# Reading the interface between a minibinder and a DUF2378 protein

Target sequence: MSGEPRIRAGYSKASLMAVARLGPRVQRAVHAALPDILDVVRNAGHGDWLPVDFNVRVVREVCKAAGPSALRDWHRRTVFDAVQGPLLQPLWSAVVNLFGLTPSMTLRRAPLGWELVYRDCGLLTVVPRGANEMQLRVEGACQAFLDDVDYVEWICGGVEAAVDLGGARGIVYANIDRPGRRLELEVRW

Starting binder sequence: DRRLRRLLRLYRLVLRAIRRRAREVRRVRRSRGRRSSRRRRRRLERERDRDLDKAFKIIMEMIILL

A model of the two together, with the target as the first chain:
Amino acid sequence: MSGEPRIRAGYSKASLMAVARLGPRVQRAVHAALPDILDVVRNAGHGDWLPVDFNVRVVREVCKAAGPSALRDWHRRTVFDAVQGPLLQPLWSAVVNLFGLTPSMTLRRAPLGWELVYRDCGLLTVVPRGANEMQLRVEGACQAFLDDVDYVEWICGGVEAAVDLGGARGIVYANIDRPGRRLELEVRW
Amino acid sequence: DRRLRRLLRLYRLVLRAIRRRAREVRRVRRSRGRRSSRRRRRRLERERDRDLDKAFKIIMEMIILL
């Protein structure tokens, strides 16, 4: 039996701050639609676990205000820019200089990132496919991932950022297997 | 805050260790040629994966704190 699906509060805070990237009109619309959730997320400690629904509803309101086609690129750019910012960029540069990174190397660490962000939302694993292809699979996916195609689009943006950080440009094709309770992400670059 | 300060300290230590290791790896590549055993190659790959896991974990934790 799994517990209630959760997201790390720090990631929810980062998602809310990132709404500003979509402009003041979108930000005002999202903030006006979610006053109670904003208060809860702002007051939570960064390490707290919040219901995943709080993040799902933020993404849904962004979709209403900015359109569904904005969700993937919004998350993709947010993650990429966070890693390439002045605080983290020295560590990232050292890793690139020492090892040379590929999308396969960054994607193989996606399960580590998943477990820091989500709890009781399903288990993310890596299935190798080929030189320029990989599958990420969420087994036992929580109902929010099975029901909300817009949220899955947002998740795809984060995975595409991992490919960008590995030095290539790629795309994610999502498949939601509701009977199997599985999210399948085919990653190509 | 206390958690952030701890994480920044760990970040600096890992960054120094990775940079030192990068210099050591470059030196070894130039001096030893191509005669590596399969066992030595697997050890180097495990060390790389450990360093990558540490770096990625720190990056994700800092994104969460930012």
């Amino acid at each position: 039996m799994s517990g209630e699906p959760r997201i790390r509060a720090g990631y929810s805070k980062a998602s809310l701050m990132a709404v500003a990237r979509l402009g003041p009109r979108v930000q005002r619309a999202v903030h006006a639609a979610l006053p109670d959730i904003l208060d809860v997320v702002r007051n939570a400690g960064h390490g707290d676990w919040l219901p995943v629904d709080f993040n799902v509803r933020v993404v849904r309101e962004v979709c209403k205000a900015a359109g569904p086609s904005a969700l993937r690129d919004w998350h993709r750019r947010t993650v990429f820019d966070a890693v390439q910012g002045p605080l983290l960029q020295p560590l990232w540069s050292a890793v690139v200089n020492l090892f040379g990174l590929t999308p396969s190397m960054t994607l193989r660490r996606a399960p580590l990132g998943w477990e820091l962000v989500y709890r009781d939302c399903g288990l993310l694993t890596v299935v190798p496919r080929g030189a320029n292809e990989m599958q990420l699979r969420v087994e036992g996916a929580c109902q929010a991932f099975l029901d909300d195609v817009d949220y899955v689009e947002w998740i795809c943006g984060g995975v595409e950022a991992a490919v960008d950080l590995g030095g290539a440009r790629g795309i994610v094709y999502a498949n939601i297997d509701r009977p199997g309770r599985r999210l399948e992400l085919e990653v190509r670059w | 805050d206390r958690r952030l300060r701890r994480l920044l300290r760990l970040y600096r230590l890992v960054l120094r260790a990775i940079r030192r290791r990068a210099r050591e790896v470059r030196r070894v590549r130039r001096s030893r040629g191509r005669r590596s055993s399969r066992r030595r190659r697997r050890r180097l790959e495990r060390e790389r994966d450990r360093d990558l896991d540490k770096a990625f974990k720190i990056i994700m934790e800092m994104i969460i704190l930012l």

The target is a DUF2378 family protein from Deltaproteobacteria bacterium RBG_16_71_12, and the binder is a 66-residue miniprotein with two helices. The site includes a largely hydrophobic stretch of the target from L87 to F99, a helical face carrying R109, L112 and L116, and an edge formed by R8 and H46. Binder helix 1 lies along the hydrophobic stretch, while helix 2 reaches all three regions.

All structures and binding effects here come from computation, not experiment. Each candidate is a mutation of the running best, initially the starting binder, and is compared with it.

## Helix 1 and the C-terminal tail

The first candidate is R12H, at a binder position in helix 1 that has no lasting contact with the target. With R12H, the binder is predicted to grip the target about the same. Histidine makes no lasting contact either, which probably explains why the lost charge matters little. The starting binder remains the running best.

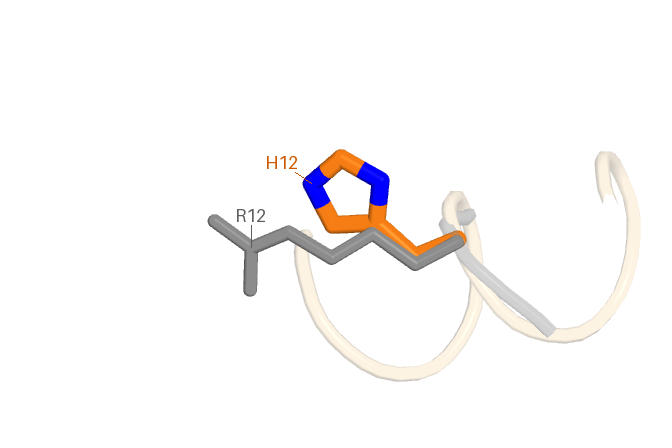
R12H is shown with the old side chain in gray and the new one in orange; target residues, blue in other close-ups, are too distant to appear. The close-ups each come from a single predicted structure, whose polar contacts are dashed; the description keeps to bonds found in a majority of the models.

L66M changes the binder's last residue, which rests against target L87. Introducing L66M increases the predicted affinity, and this candidate becomes the running best. Methionine keeps the L87 contact, and farther away binder D49 gains a backbone hydrogen bond with target R109. A flexible hydrophobic side chain may settle more comfortably against L87, though the contacts do not establish the cause.

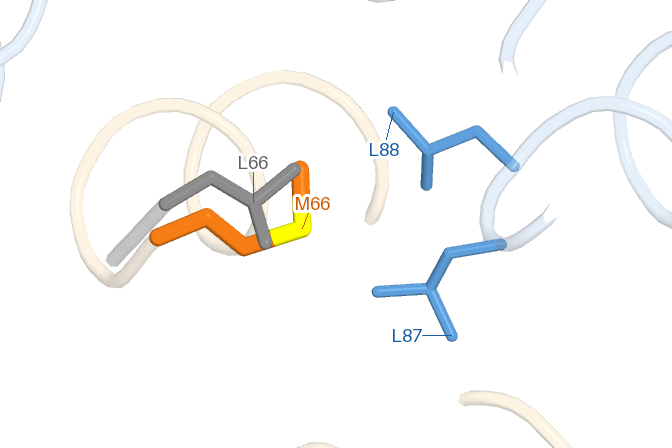
L66M is shown beside target L87 and L88.

## The hydrophobic stretch and the edge near R8

I59M alters a helix 2 residue that sits against target L91 and W92. Upon I59M, the complex is expected to form about as readily. Methionine touches both residues and L88 as well, while binder Y11 loses its hydrogen bond to the target L91 backbone and binder F56 leaves W92. One sizeable hydrophobic side chain appears able to stand in for another here. The running best keeps I59.

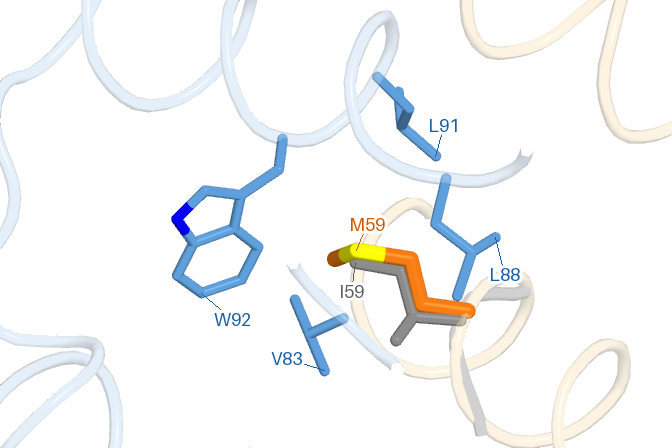
I59M is shown among target V83, L88, L91 and W92.

V25E places a charge in helix 1, where valine touches target L98. Put simply, V25E leaves the binder sticking much as before in the model. Glutamate still lies against L98, possibly using its methylene groups while its charge faces water. Some helix 2 contacts disappear, including that of binder D51 with target F99, and the mutation is not kept.

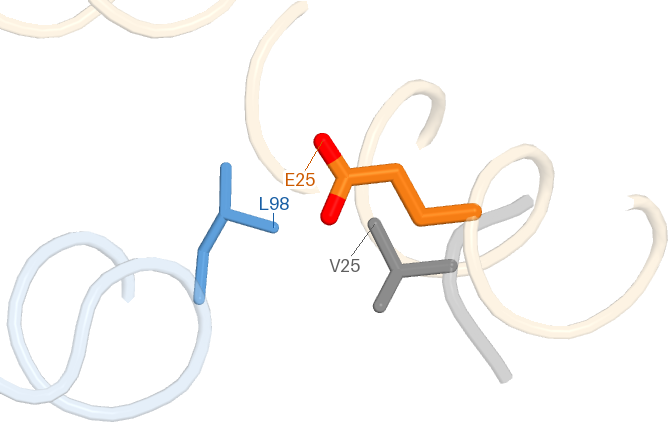
V25E is shown next to target L98.

K57I replaces a helix 2 lysine that leans on target L112. The K57I variant keeps roughly the same predicted affinity. Isoleucine contacts target L116 instead, and binder E61 forms a salt bridge with target R8. Trading one leucine partner for another seems an even exchange, so K57 stays.

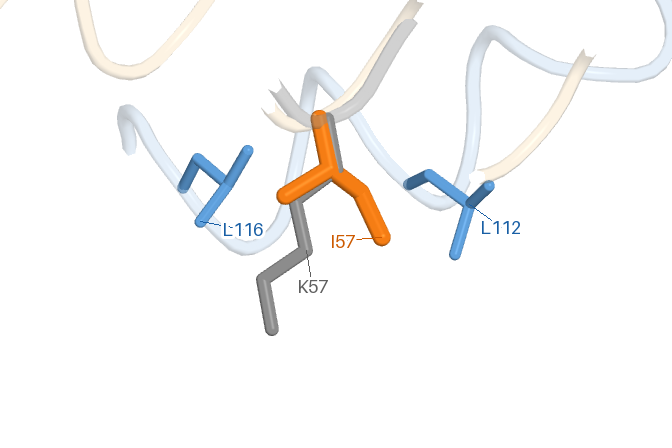
K57I is shown with target L112 and L116.

I64E comes near the end of helix 2, where isoleucine fits against target R8, G10 and L116. The computed effect of I64E on binding is unfavorable. Glutamate forms a salt bridge with R8 and touches G10 and the target's Y11, but it gives up L116. Binder K57 picks up L116, while binder I63 loses target A82 and L88. The new charge pair probably fails to repay the lost hydrophobic packing, and the running best retains I64.

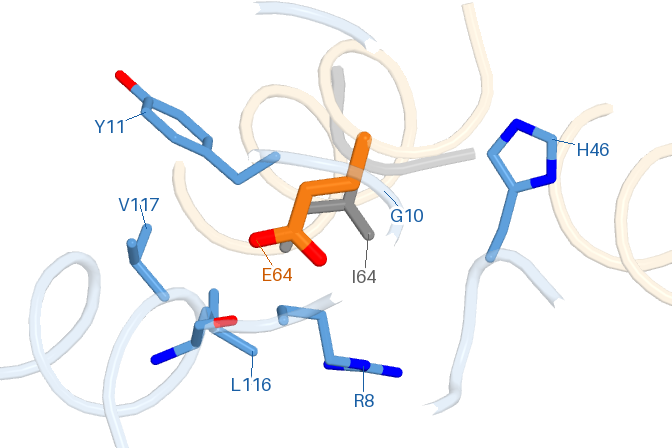
I64E is shown with nearby target residues, including R8, G10, Y11 and L116.

## The surfaces around R109 and L91

F56D changes the aromatic residue in helix 2 that nestles against target W92, T106 and R109. With F56D, the binder is predicted to grip the target far worse. No reliable bound arrangement emerges, so new contacts cannot be described. Aspartate could in principle pair with R109, but removing a large ring and placing a charge in a partly hydrophobic pocket is likely to be costly. The mutation is dropped.

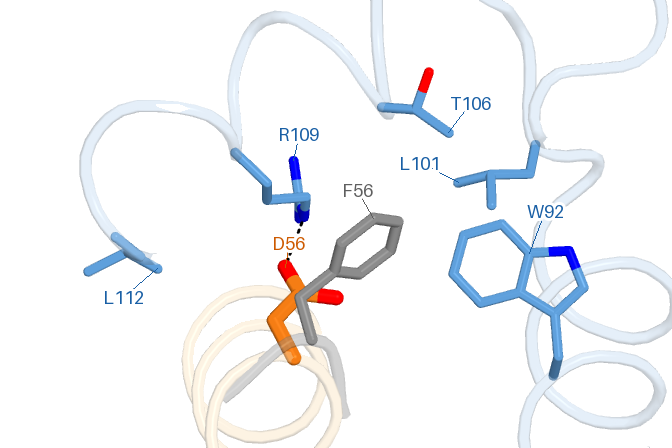
The F56D position is shown with target W92, L101, T106, R109 and L112.

L15A shortens a helix 1 side chain that covers target P90 and L91. Introducing L15A leaves the predicted affinity essentially unchanged. Alanine makes no lasting contact, and the backbone hydrogen bonds from binder Y11 to the target and between binder D49 and target R109 vanish. Meanwhile, binder L52 and F56 reach target L101, and binder I63 reaches V83. This extra helix 2 packing may offset the losses. The running best keeps L15.

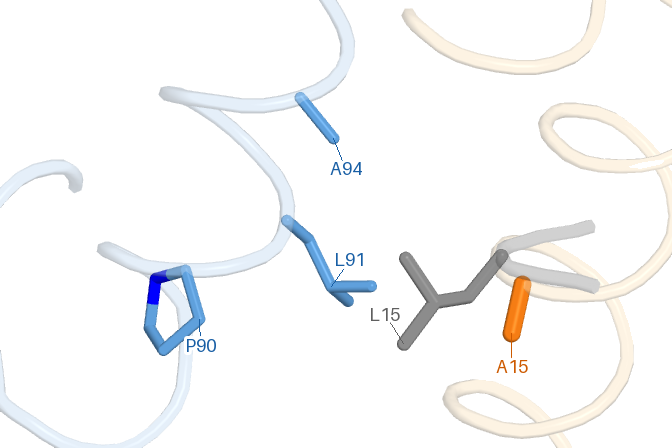
L15A is shown opposite target P90, L91 and A94.

D53W replaces the helix 2 aspartate that forms a salt bridge with target R109. Upon D53W, the complex is expected to form less readily. Tryptophan lies against R109 and L112, but the salt bridge is gone, as is the backbone hydrogen bond between binder D49 and R109. Despite some added packing elsewhere, a bulky ring seems a poor substitute for a polar partner to the arginine. D53 stays.

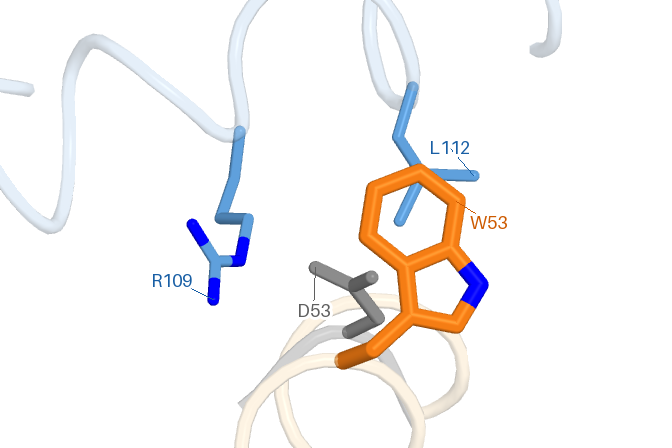
D53W is shown beside target R109 and L112.

## The L98 and F99 patch and its surroundings

R48M changes a helix 2 arginine that rests on target F99. Put simply, R48M makes the binder stick more tightly in the model, and it joins L66M in the running best. Methionine touches both L98 and F99, and binder L52 gains target L101, although binder A22 and D51 lose their contacts with this patch. An uncharged, flexible chain plausibly suits these greasy residues better, and it also removes a positive charge from the neighborhood of target R109.

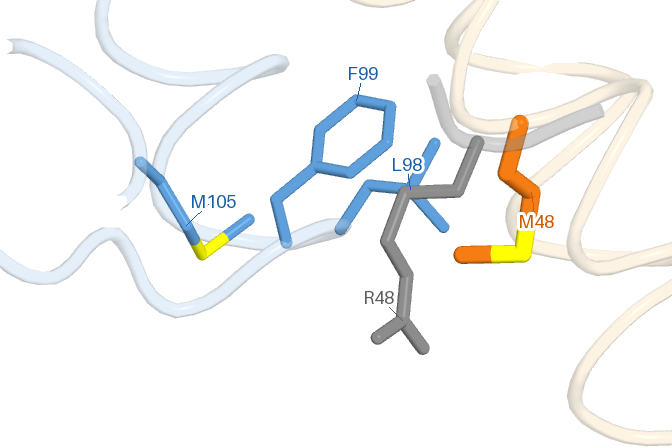
R48M is shown with target L98, F99 and M105.

F56Y adds a hydroxyl to the binder ring that contacts target W92, T106 and R109. The F56Y variant loses predicted affinity. Tyrosine keeps R109 but contacts L112 and G113 in place of W92 and T106. Together with F56D, this suggests that the pocket disfavors polar groups, even on an aromatic ring. Phenylalanine is retained.

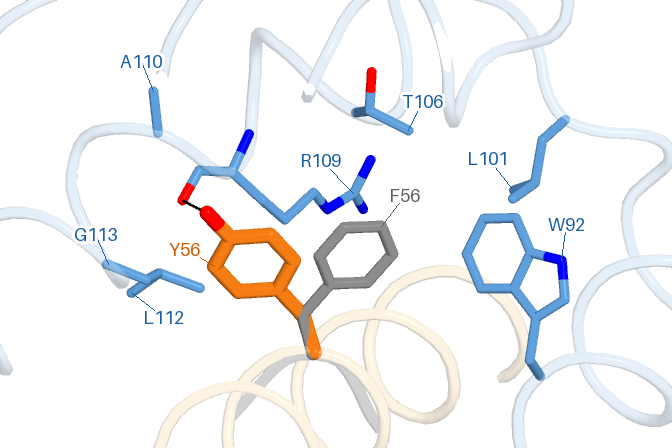
F56Y is shown among target residues including W92, T106, R109, L112 and G113.

R23A trims a helix 1 arginine that has no persistent partner on the target. The calculation finds no appreciable effect of R23A on binding. Alanine likewise stays clear of the target, and the only added contact is between binder M66 and target L88. Like position 12, this position seems to lie outside the interface. The running best is unchanged.

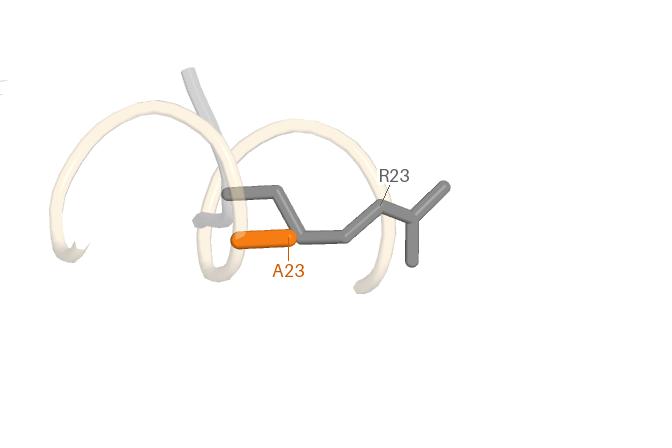
R23A is shown with no target residue near enough to be drawn.

D53T puts a small, neutral, polar residue in place of the binder aspartate paired with target R109. With D53T, the binder is predicted to hold the target about as well. Threonine replaces the salt bridge with a hydrogen bond to the same arginine. Set beside D53W, this suggests that a compact polar partner matters more than a full negative charge. D53T is not carried forward.

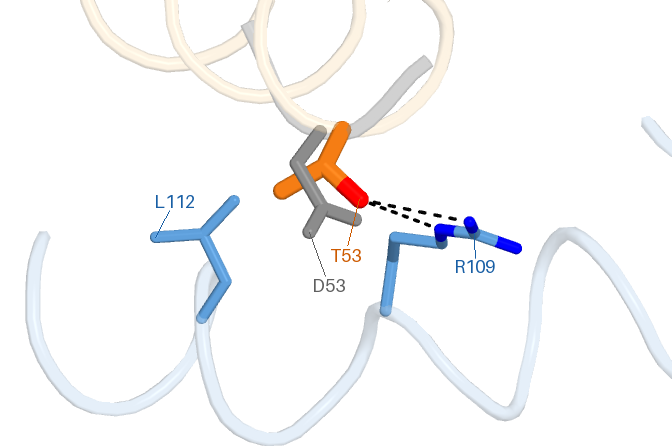
D53T is shown next to target R109 and L112.

## Where both helices meet the hydrophobic stretch

V25A shrinks the helix 1 valine that touches target L98. Introducing V25A decreases the predicted affinity. Alanine no longer holds a contact with the target, although binder A55 gains target L91 and binder L65 gains a backbone hydrogen bond with target H46. Since glutamate is tolerated here and alanine is not, enough length to reach L98 may matter more than a purely hydrophobic side chain. V25 stays.

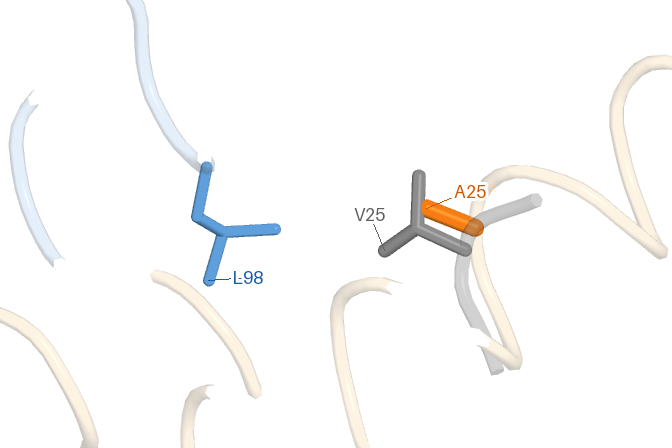
V25A is shown opposite target L98.

R21L replaces another helix 1 residue that leans on target L98. Upon R21L, the complex is expected to form just about as readily. Leucine contacts F99 instead. Binder R3, Y11 and V14 gain packing on target H46, L87 and L91, respectively, while Y11 loses its hydrogen bonds to the target backbone and binder L15 leaves P90. These shifts appear to balance, and the running best keeps R21.

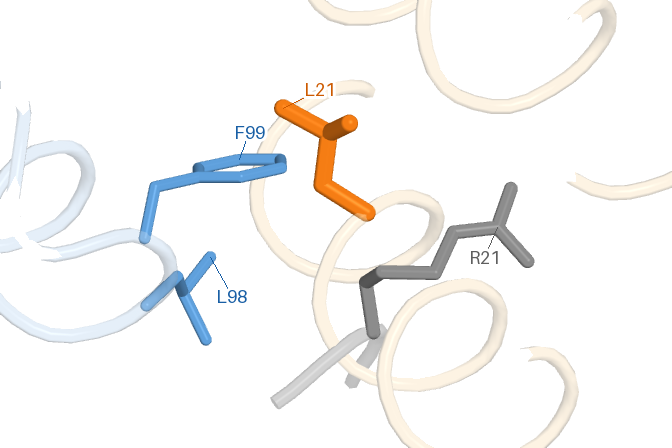
R21L is shown with target L98 and F99.

I59A cuts back a helix 2 side chain that, in the current running best, touches target V83, L88, L91 and W92. Put simply, I59A makes the binder stick less tightly in the model. Alanine retains only L88, though binder A55 now contacts L91. With methionine tolerated at this position, the likely problem is a hydrophobic hollow left underfilled. The mutation is set aside.

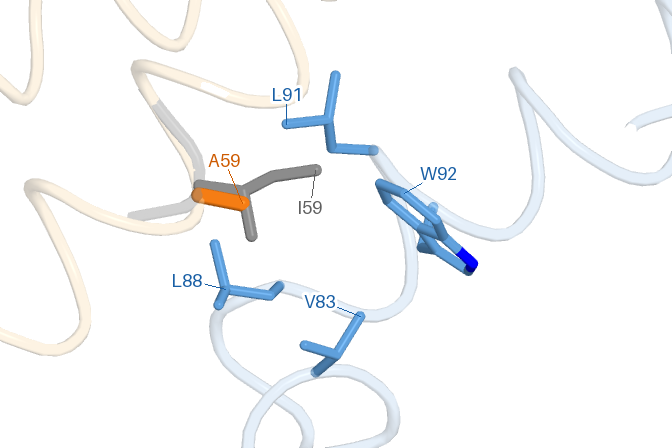
I59A is shown among target V83, L88, L91 and W92.

A55I enlarges a helix 2 residue that only grazes target L91 and V95. The A55I variant gains predicted affinity and becomes the running best. Isoleucine packs against target F99, probably filling space that alanine leaves open. Helix 1 also adjusts, with binder R3, Y11 and V14 settling on target H46, L87 and L91 as the Y11 hydrogen bonds and the L15 contact with P90 disappear. The same adjustment accompanies R21L without a predicted benefit, which points to the added bulk at position 55 as the likelier cause.

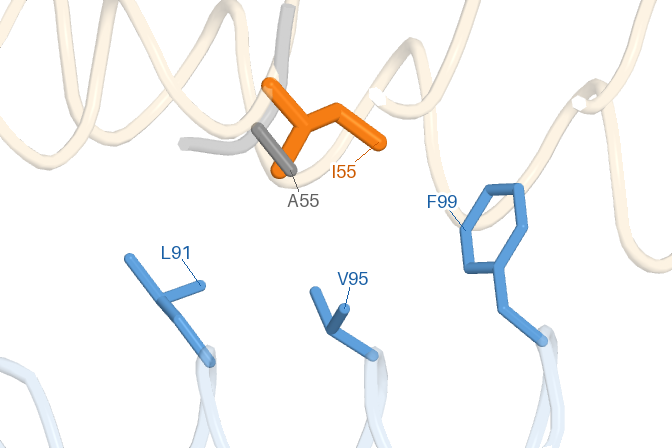
A55I is shown with target L91, V95 and F99.

## What the target favors

The best design overall carries R48M/A55I/L66M. It is predicted to bind far better than the starting binder, and its interface is modelled with confidence.

Final binder sequence: DRRLRRLLRLYRLVLRAIRRRAREVRRVRRSRGRRSSRRRRRRLEREMDRDLDKIFKIIMEMIILM

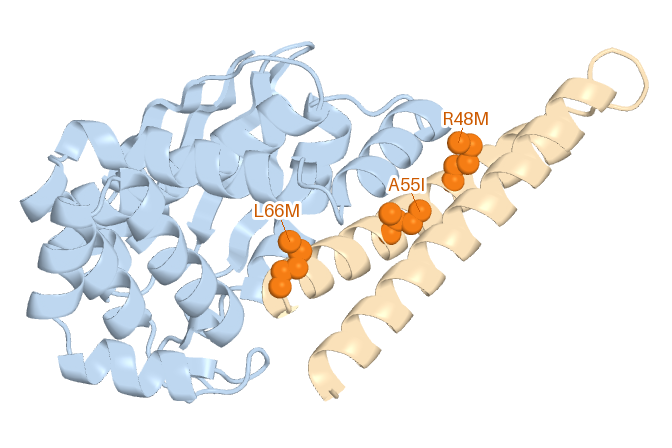
The final complex is shown with the target in pale blue, the binder in pale orange and the side chains that differ from the start as orange spheres.

The predictions favor a binder whose helix 2 presents substantial hydrophobic side chains. Methionine at binder position 48 and isoleucine at 55 suit target F99, and methionine at 66 suits L87. Position 56 prefers phenylalanine to tyrosine or aspartate, although its only persistent contact in the final model is with target R109. Position 59 takes isoleucine or methionine near target W92, and position 64 favors isoleucine against L116.

Binder position 53 is best kept small and polar, with aspartate or threonine engaging target R109. In helix 1, position 25 appears to need more than alanine, while positions 12, 15, 21 and 23 tolerate the mutations tried, as does 57 in helix 2.

The predictions argue against a polar group at binder position 56, shrinking 25 or 59 to alanine, putting a bulky ring at 53, or trading hydrophobic packing at 64 for a salt bridge.